# A nanobody against a response regulator receiver domain

The starting design was a nanobody (VHH) modelled against a response regulator receiver domain-containing protein from Undibacterium. It lay across a target helix and the neighbouring loops, using its framework as well as its three complementarity-determining regions (CDRs).

Target sequence: MINPLSENIYDSSPGNEASAQADTGLHILVVEDNQDLLEMLCEMLDLIGHHPMPAGSGERALELLQQRRYDVLLTDINLPKMSGIALGKQAVEDAPDMHIIFSSGHGAHIQTYVNFPCHVLTKPFELSQIQQILDGFK

Starting nanobody: QWQLVESGGGLVQAGGSLRLSCTASGFTISKYDVGWYRQTAGNEREWVAFILSTGYIIKADSVKGRFTISRDNAKNTVYLQMNSLKPEDTAVYYCAAGKILTTLDAHWGQGTPVTVSS

Predicted starting complex, target first:
């Protein structure tokens, strides 16, 4: 009797997470107070193979940062009760290896004004711009 | 002892202007991120404008084009120039300073009330 379950199944199961492929999806904390834009960004990031976590406020983002580590913070600069720059500073202080991407309505040269590495996406931006930045982190 | 003292508040007609000042004593204001917040009765403080220690300026969307923040390091002072004032700008305005400026971890001034009458 041939047992189909005796096939040589290596540790390449389809259910293996990103840990089995270290260069697969990034865990991205996405911070945006515009709910429609937040949902769209998370859907786009999920579609291209990443693991977005939405936060509708800077305060919620600070709570989430306390609960786990993320690979990337993608935040709007203009949040209602704090600037996204303060959020980025806190994230880097707690996790120096975290990648920071700021979303801005105008093209300020913020990289020269903060003391940590960051990228800036000027609204409106295309998915290819996000993909290019994220691919550079892998 | 570290202190921030706001001044320049008062009563003004809609469409008018005020200049708020925030003077630091006991520390060098340019080494910190400094911001203006405002608070109406029964609400949490909301940020209005920030100037980072590096000189980068961020303004809330509600005040873009009307408010300007600046810093005079020689006077150890940060200013908020408020133009085209509206009744909804009525609030107590607070100056705050910190290395990472959030409402939870900042040194606050006592506040200066601003009333904009229609």
């Amino acid at each position: 009797m041939i047992n189909p379950l005796s096939e040589n199944i290596y540790d390449s199961s389809p259910g293996n997470e990103a840990s089995a492929q270290a260069d697969t999806g990034l865990h991205i904390l996405v911070v945006e107070d515009n709910q429609d834009l937040l949902e769209m960004l998370c859907e786009m990031l999920d579609l291209i193979g990443h693991h977005p976590m939405p936060a509708g406020s800077g305060e919620r983002a600070l709570e989430l940062l306390q609960q786990r580590r993320y690979d990337v913070l993608l935040t709007d600069i203009n949040l209602p009760k704090m600037s996204g720059i303060a959020l980025g500073k806190q994230a880097v202080e707690d996790a120096p290896d975290m990648h920071i991407i700021f979303s801005s309505g105008h093209g300020a040269h913020i990289q020269t004004y903060v003391n940590f590495p960051c990228h800036v996406l000027t609204k409106p931006f295309e998915l290819s711009q996000i993909q290019q930045i994220l691919d550079g982190f892998k | 002892q570290w202190q921030l003292v706001e001044s320049g508040g008062g009563l003004v007609q809609a469409g008018g202007s005020l200049r708020l000042s925030c003077t630091a004593s006991g520390f060098t204001i340019s080494k910190y991120d400094v911001g203006w917040y405002r608070q109406t009765a029964g609400n949490e403080r909301e940020w209005v404008a920030f100037i980072l220690s590096t000189g980068y300026i961020i303004k809330a969307d509600s005040v873009k084009g009307r408010f300007t923040i600046s810093r005079d390091n020689a006077k150890n002072t940060v200013y908020l120039q408020m133009n085209s004032l509206k009744p909804e700008d009525t609030a107590v305005y607070y100056c705050a300073a910190g290395k990472i400026l959030t409402t939870l971890d900042a040194h606050w001034g006592q506040g200066t009330p601003v009333t904009v009458s229609s």

Residues are numbered sequentially along each chain, without an antibody numbering scheme. In CDR2, Leu52, Tyr56 and Ile58 gathered around target Ile85, while Phe50 rested on target Ser83 and Thr54 met target Tyr113. Asp33 in CDR1 formed a salt bridge with target Lys89, and Ile100 in CDR3 lay along the same helix. In the framework, Glu44 paired with target Lys81 and Trp47 covered the surrounding loop.

All structures and outcomes here come from computational prediction, with no laboratory measurement behind them. Each variant was made from the best design so far, called the incumbent, and compared with it.

## CDR2 and the rim of the interface

The Tyr56Phe variant was predicted to bind far worse than the starting design. Tyr56 had nestled against target Ile85, Ala108, Ile110 and Tyr113, but with phenylalanine the nanobody could not be placed reliably. Only the hydroxyl was removed, which suggests that its polarity mattered, although no hydrogen bond was seen that would explain the loss.

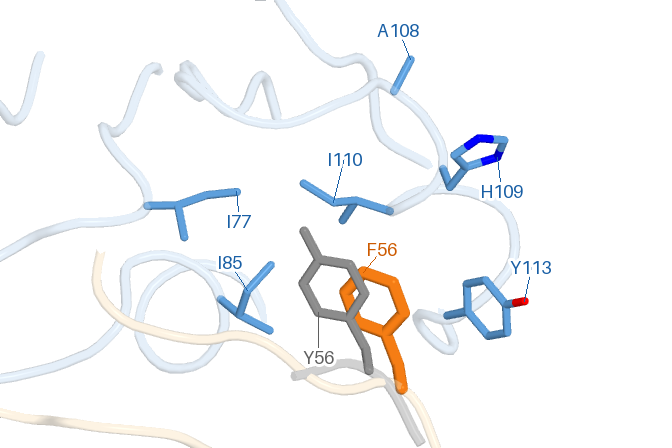
Tyr56Phe, with the old side chain in gray, the new one in orange, and target residues including Ile85, Ile110 and Tyr113 in blue. Dashes in these pictures mark polar contacts in a single prediction; only those that persist from model to model count as bonds in the text.

Thr103Asn, in CDR3, also made predicted binding far worse. Thr103 had only grazed target Lys81, yet the variant had no dependable binding mode. So slight a contact does not account for the result; the branched threonine may have helped shape the loop.

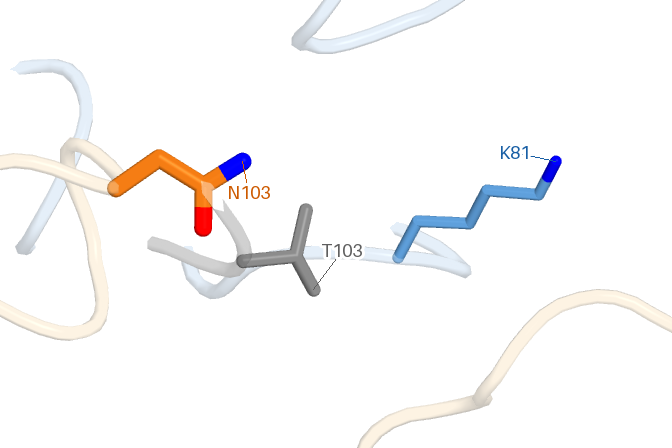
Thr103Asn, laid onto the incumbent's pose, beside target Lys81.

With Gly55Val, the nanobody was predicted to bind much worse. Gly55 had sat in CDR2 at the fringe of target Tyr113, and the valine variant gave no trustworthy complex. Glycine allows backbone angles that valine disfavors, so the replacement may have distorted the turn between binder Thr54 and Tyr56.

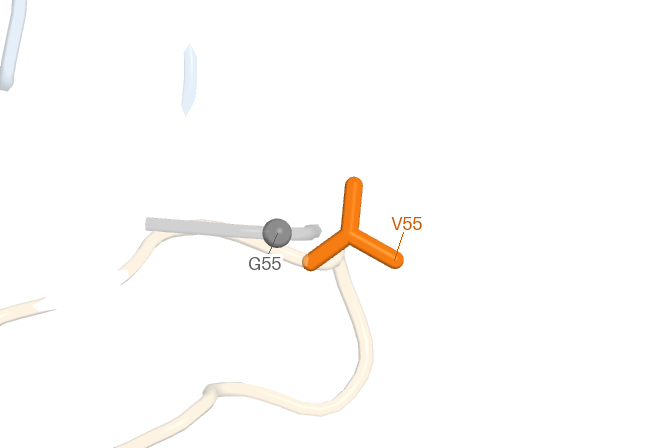
Gly55Val, with no target residue near enough to be drawn.

Ile58Tyr was likewise predicted to bind far worse. Ile58 had leaned against target Ile85, whereas tyrosine left the docking uncertain. A large, rigid ring probably fitted poorly at this edge of CDR2.

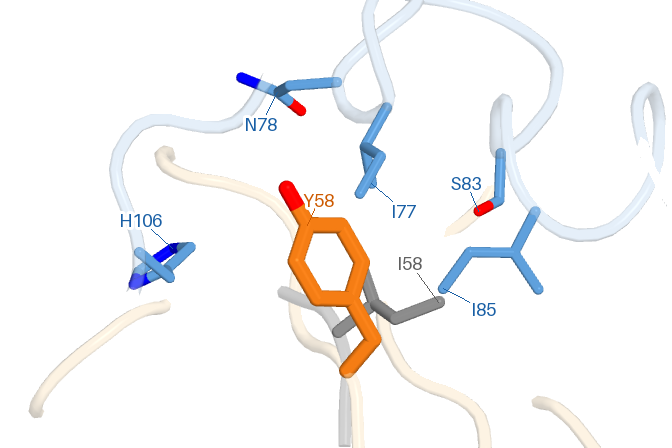
Ile58Tyr among target Ile77, Asn78, Ser83, Ile85 and His106.

A variant combining Asp33Glu, Phe50Leu and Leu101Ile was predicted to bind far worse, leaving the starting design as the incumbent. Asp33 had paired with target Lys89, Phe50 had covered target Ser83, and Leu101 had brushed target Ala86. No reliable arrangement remained. Lengthening the acid could have misaligned the salt bridge, but the effects of the replacements cannot be separated.

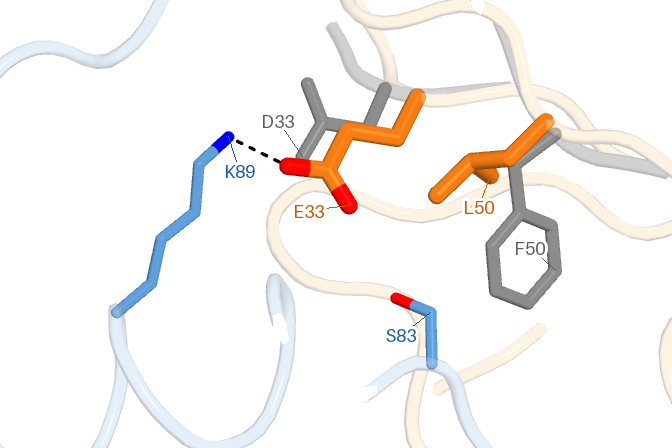
Asp33Glu and Phe50Leu with target Ser83 and Lys89.

Ile58Glu was predicted to bind better and became the incumbent. In place of the isoleucine's contact with target Ile85, glutamate lay against target Ile77 and hydrogen-bonded to target His106. Binder Phe50 now reached target Ile85, contact with target Ala86 passed from binder Ile100 to Thr102, and binder Trp47 lost a hydrogen bond to the backbone of target Pro80. Glutamate offers a slim, flexible stem with a polar tip, which may have let it reach the histidine where tyrosine was too bulky.

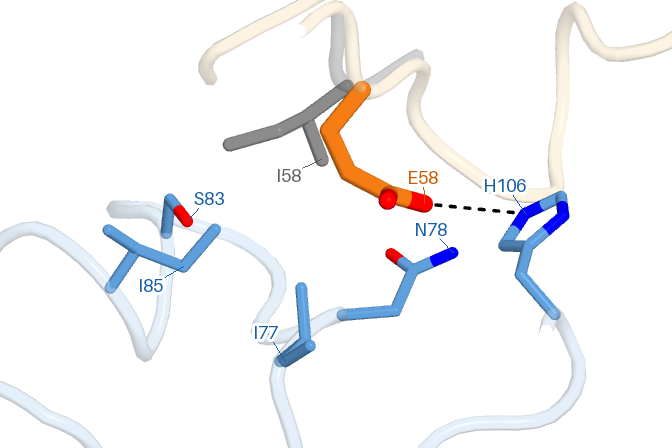
Ile58Glu among target Ile77, Asn78, Ser83, Ile85 and His106.

## Along the target helix

Together, Lys59Leu, Thr103Glu and Asp105Asn gave better predicted binding, and all were carried forward. In CDR3, Asp105 had lacked a steady partner, whereas Asn105 hydrogen-bonded to target Gln90. Binder position 103 made no lasting contact before or after, and Leu59 lacked the backbone hydrogen bond that Lys59 had made to target Asn78. Contact with target Ala86 returned from binder Thr102 to Ile100, while binder Trp47 lost its bond to the backbone of target Leu79. An amide can both donate and accept hydrogen bonds, making Asn105 a plausible source of the gain, but it was never tested alone.

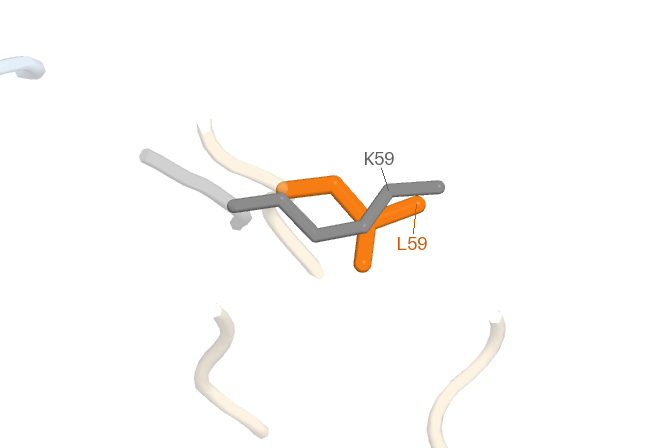
Lys59Leu, with no target residue within drawing distance.

The combination of Leu52Tyr, Ile100Leu and Thr102Asp was predicted to bind far worse than this incumbent. Leu52 had touched target Ile85, Ile100 had spanned target Ala86, Lys89, Gln90 and Glu93, and Thr102 had met target Leu62. The variant could not be docked with confidence. Added bulk, altered branching or a charge beside a leucine could each have been responsible.

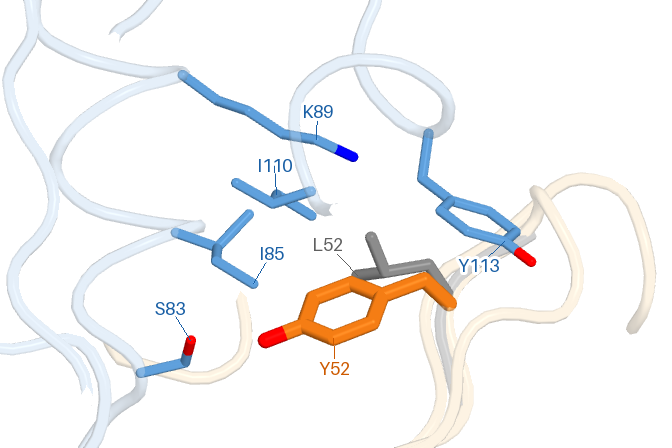
Leu52Tyr, laid onto the incumbent's pose, near target Ser83, Ile85, Lys89, Ile110 and Tyr113.

Leu52Phe alone was also predicted to bind much worse. Phenylalanine kept the contact with target Ile85, but binder Phe50 lost its own, and a backbone hydrogen bond between binder Trp47 and target Pro80 disappeared. A new hydrogen bond from binder Glu58 to target Ser83 and a contact from binder Thr102 to target Met82 did not compensate. The ring seems to have crowded its neighbours, as tyrosine may also have done.

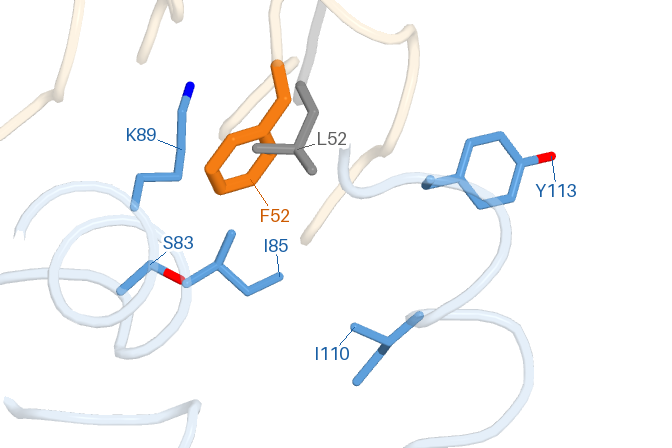
Leu52Phe near target Ser83, Ile85, Lys89, Ile110 and Tyr113.

Predicted binding was far worse with Thr54Val, Tyr56Phe and Ile100Val. Thr54 had hydrogen-bonded to the backbone of target Tyr113, Tyr56 had lain against target Ile85, Ile110 and Tyr113, and Ile100 had covered the helix. With the hydroxyls removed and the isoleucine shortened, no credible complex emerged. Tyr56Phe had already been damaging alone, so the result says little about either valine.

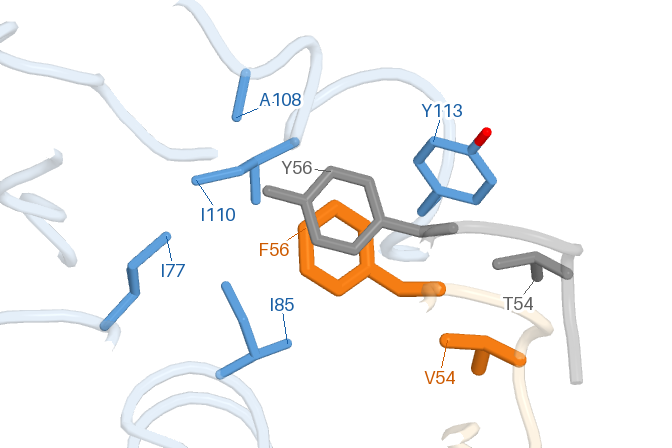
Tyr56Phe and Thr54Val with target Ile77, Ile85, Ala108, Ile110 and Tyr113.

The single replacement Asp33Gly was predicted to bind far worse. It removed the carboxylate that had paired with target Lys89, and the nanobody no longer settled into a definite position. This points to the salt bridge as an anchor, although glycine may also have loosened CDR1.

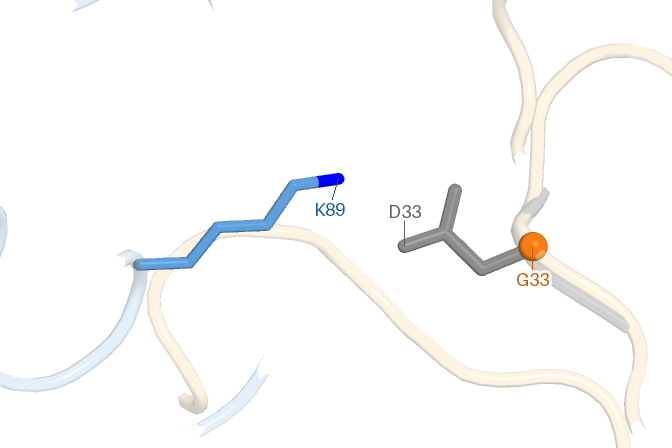
Asp33Gly, laid onto the incumbent's pose, opposite target Lys89.

## The target loop around Ser83 and the adjoining helix

The Phe50Asp variant was predicted to bind better and took over as the incumbent. The ring had rested on target Ser83 and Ile85, whereas aspartate hydrogen-bonded to that serine. Binder Glu58 gained contact with target Ile85, framework Asp61 gained a backbone hydrogen bond to target Asn78, and binder Ile100 lost touch with target Ala86. A small polar group probably suited the serine better than a ring did, and may have let neighbouring residues settle closer.

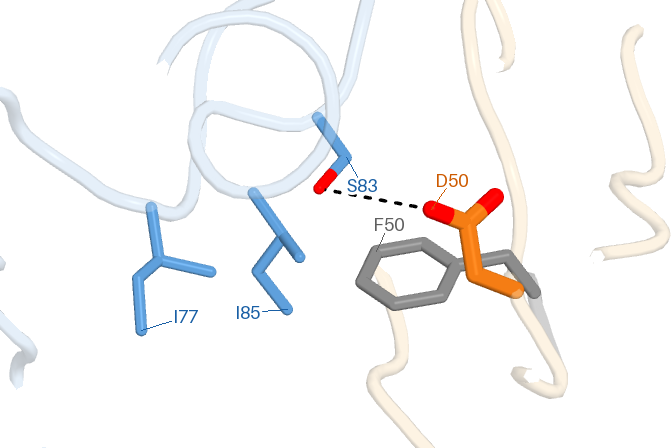
Phe50Asp with target Ile77, Ser83 and Ile85.

Asp33Glu, Asp50Ser and Glu58Asp together were predicted to bind far worse. The original acids had engaged target Lys89, Ser83 and His106, respectively, with Glu58 also touching target Ile77 and Ile85. The variant's placement was too uncertain to assign contacts. Polar bonds depend on distance and direction, so changes in reach may have mattered, though no single replacement can be blamed.

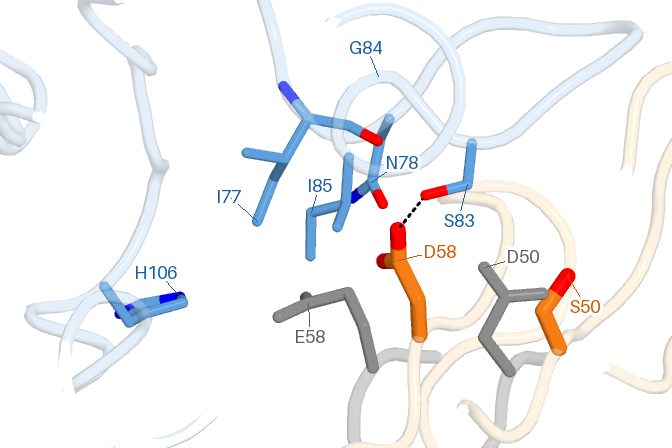
Glu58Asp and Asp50Ser near target residues including Ile77, Ser83, Ile85 and His106.

A variant carrying Asp33Glu, Lys99Ser and Ile100Asn was also predicted to bind much worse. Asp33 had paired with target Lys89, Lys99 had skimmed it, and Ile100 had lain across target Lys89, Gln90 and Glu93. No convincing complex was obtained. Those long target side chains have nonpolar stems that probably suit isoleucine better than asparagine, but the longer acid is an equally possible cause.

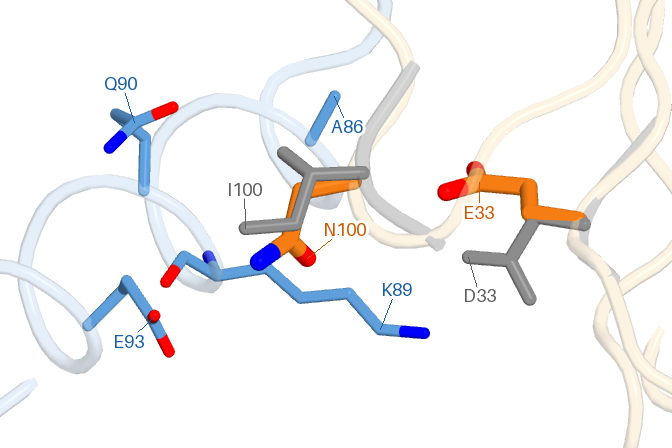
Ile100Asn and Asp33Glu, laid onto the incumbent's pose, with target Ala86, Lys89, Gln90 and Glu93.

Leu59Gly left predicted binding about the same and was not kept. In this incumbent, Leu59 made a backbone hydrogen bond to target Asn78, which dwindled to a glancing contact with glycine. The leucine side chain apparently contributed little. Binder Asp50 also lost its hydrogen bond to target Ser83, suggesting that this bond was not the whole reason for the earlier gain from Phe50Asp.

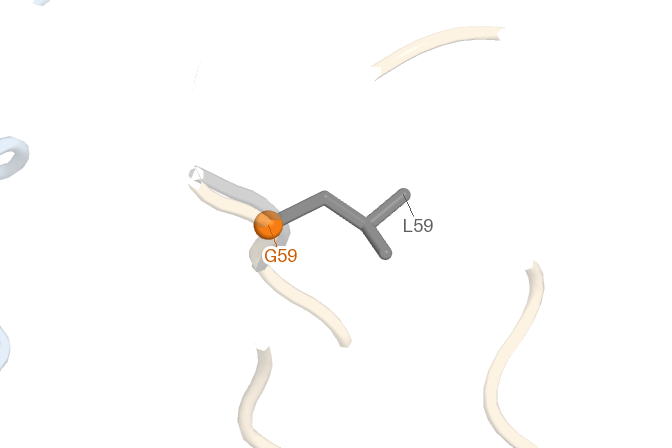
Leu59Gly, with no target residue close enough to appear.

With Asp33Thr, Thr102Ala and Asn105Asp, the nanobody was predicted to bind far worse. Asp33 had held target Lys89, Asn105 had hydrogen-bonded to target Gln90, and Thr102 had only brushed target Leu62, Met82 and Gln90. The variant had no well-defined position on the target. Loss of the charge at binder position 33 would fit the Asp33Gly result, but the other replacements may have contributed.

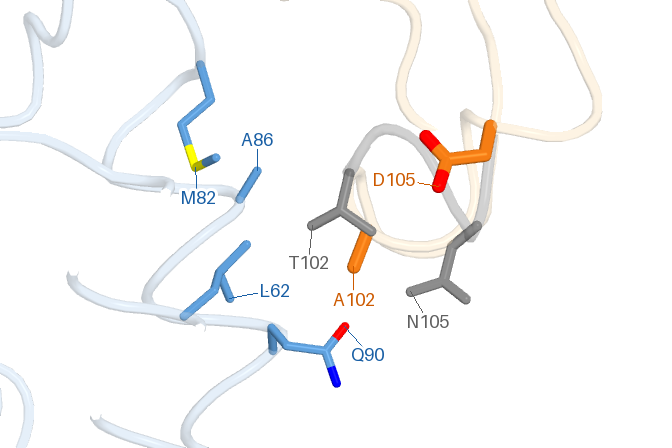
Thr102Ala and Asn105Asp with target Leu62, Met82, Ala86 and Gln90.

## The interface as a whole

The best design carried Phe50Asp, Ile58Glu, Lys59Leu, Thr103Glu and Asp105Asn, and was predicted to bind far better than the start. Its interface was modelled with confidence and also included a hydrogen bond from framework Lys64 to target His106.

Final nanobody: QWQLVESGGGLVQAGGSLRLSCTASGFTISKYDVGWYRQTAGNEREWVADILSTGYIELADSVKGRFTISRDNAKNTVYLQMNSLKPEDTAVYYCAAGKILTELNAHWGQGTPVTVSS

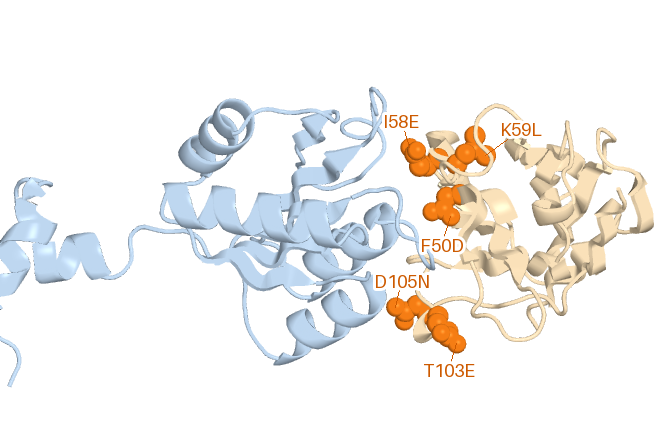
The final complex, with the target in pale blue, the nanobody in pale orange, and side chains that differ from the start as orange spheres.

The predictions favor a closely fitted nonpolar patch bordered by polar groups of suitable reach. On the binder, that means leucine at 52 and tyrosine at 56 against target Ile85, aspartate at 33 opposite target Lys89, glutamate at 58 reaching target His106, and a small polar aspartate at 50 facing target Ser83. The favored design also keeps Ile100 and Asn105 on the target helix, Thr54 at target Tyr113, and framework Glu44 and Trp47 around target Lys81, although their separate contributions were not isolated.

The predictions disfavor aromatic rings at binder positions 52 and 58, valine in place of Gly55, and removal of the Tyr56 hydroxyl or the Asp33 carboxylate. Binder position 59 appears tolerant, but Thr103Asn warns that a residue with little target contact is not necessarily free to change.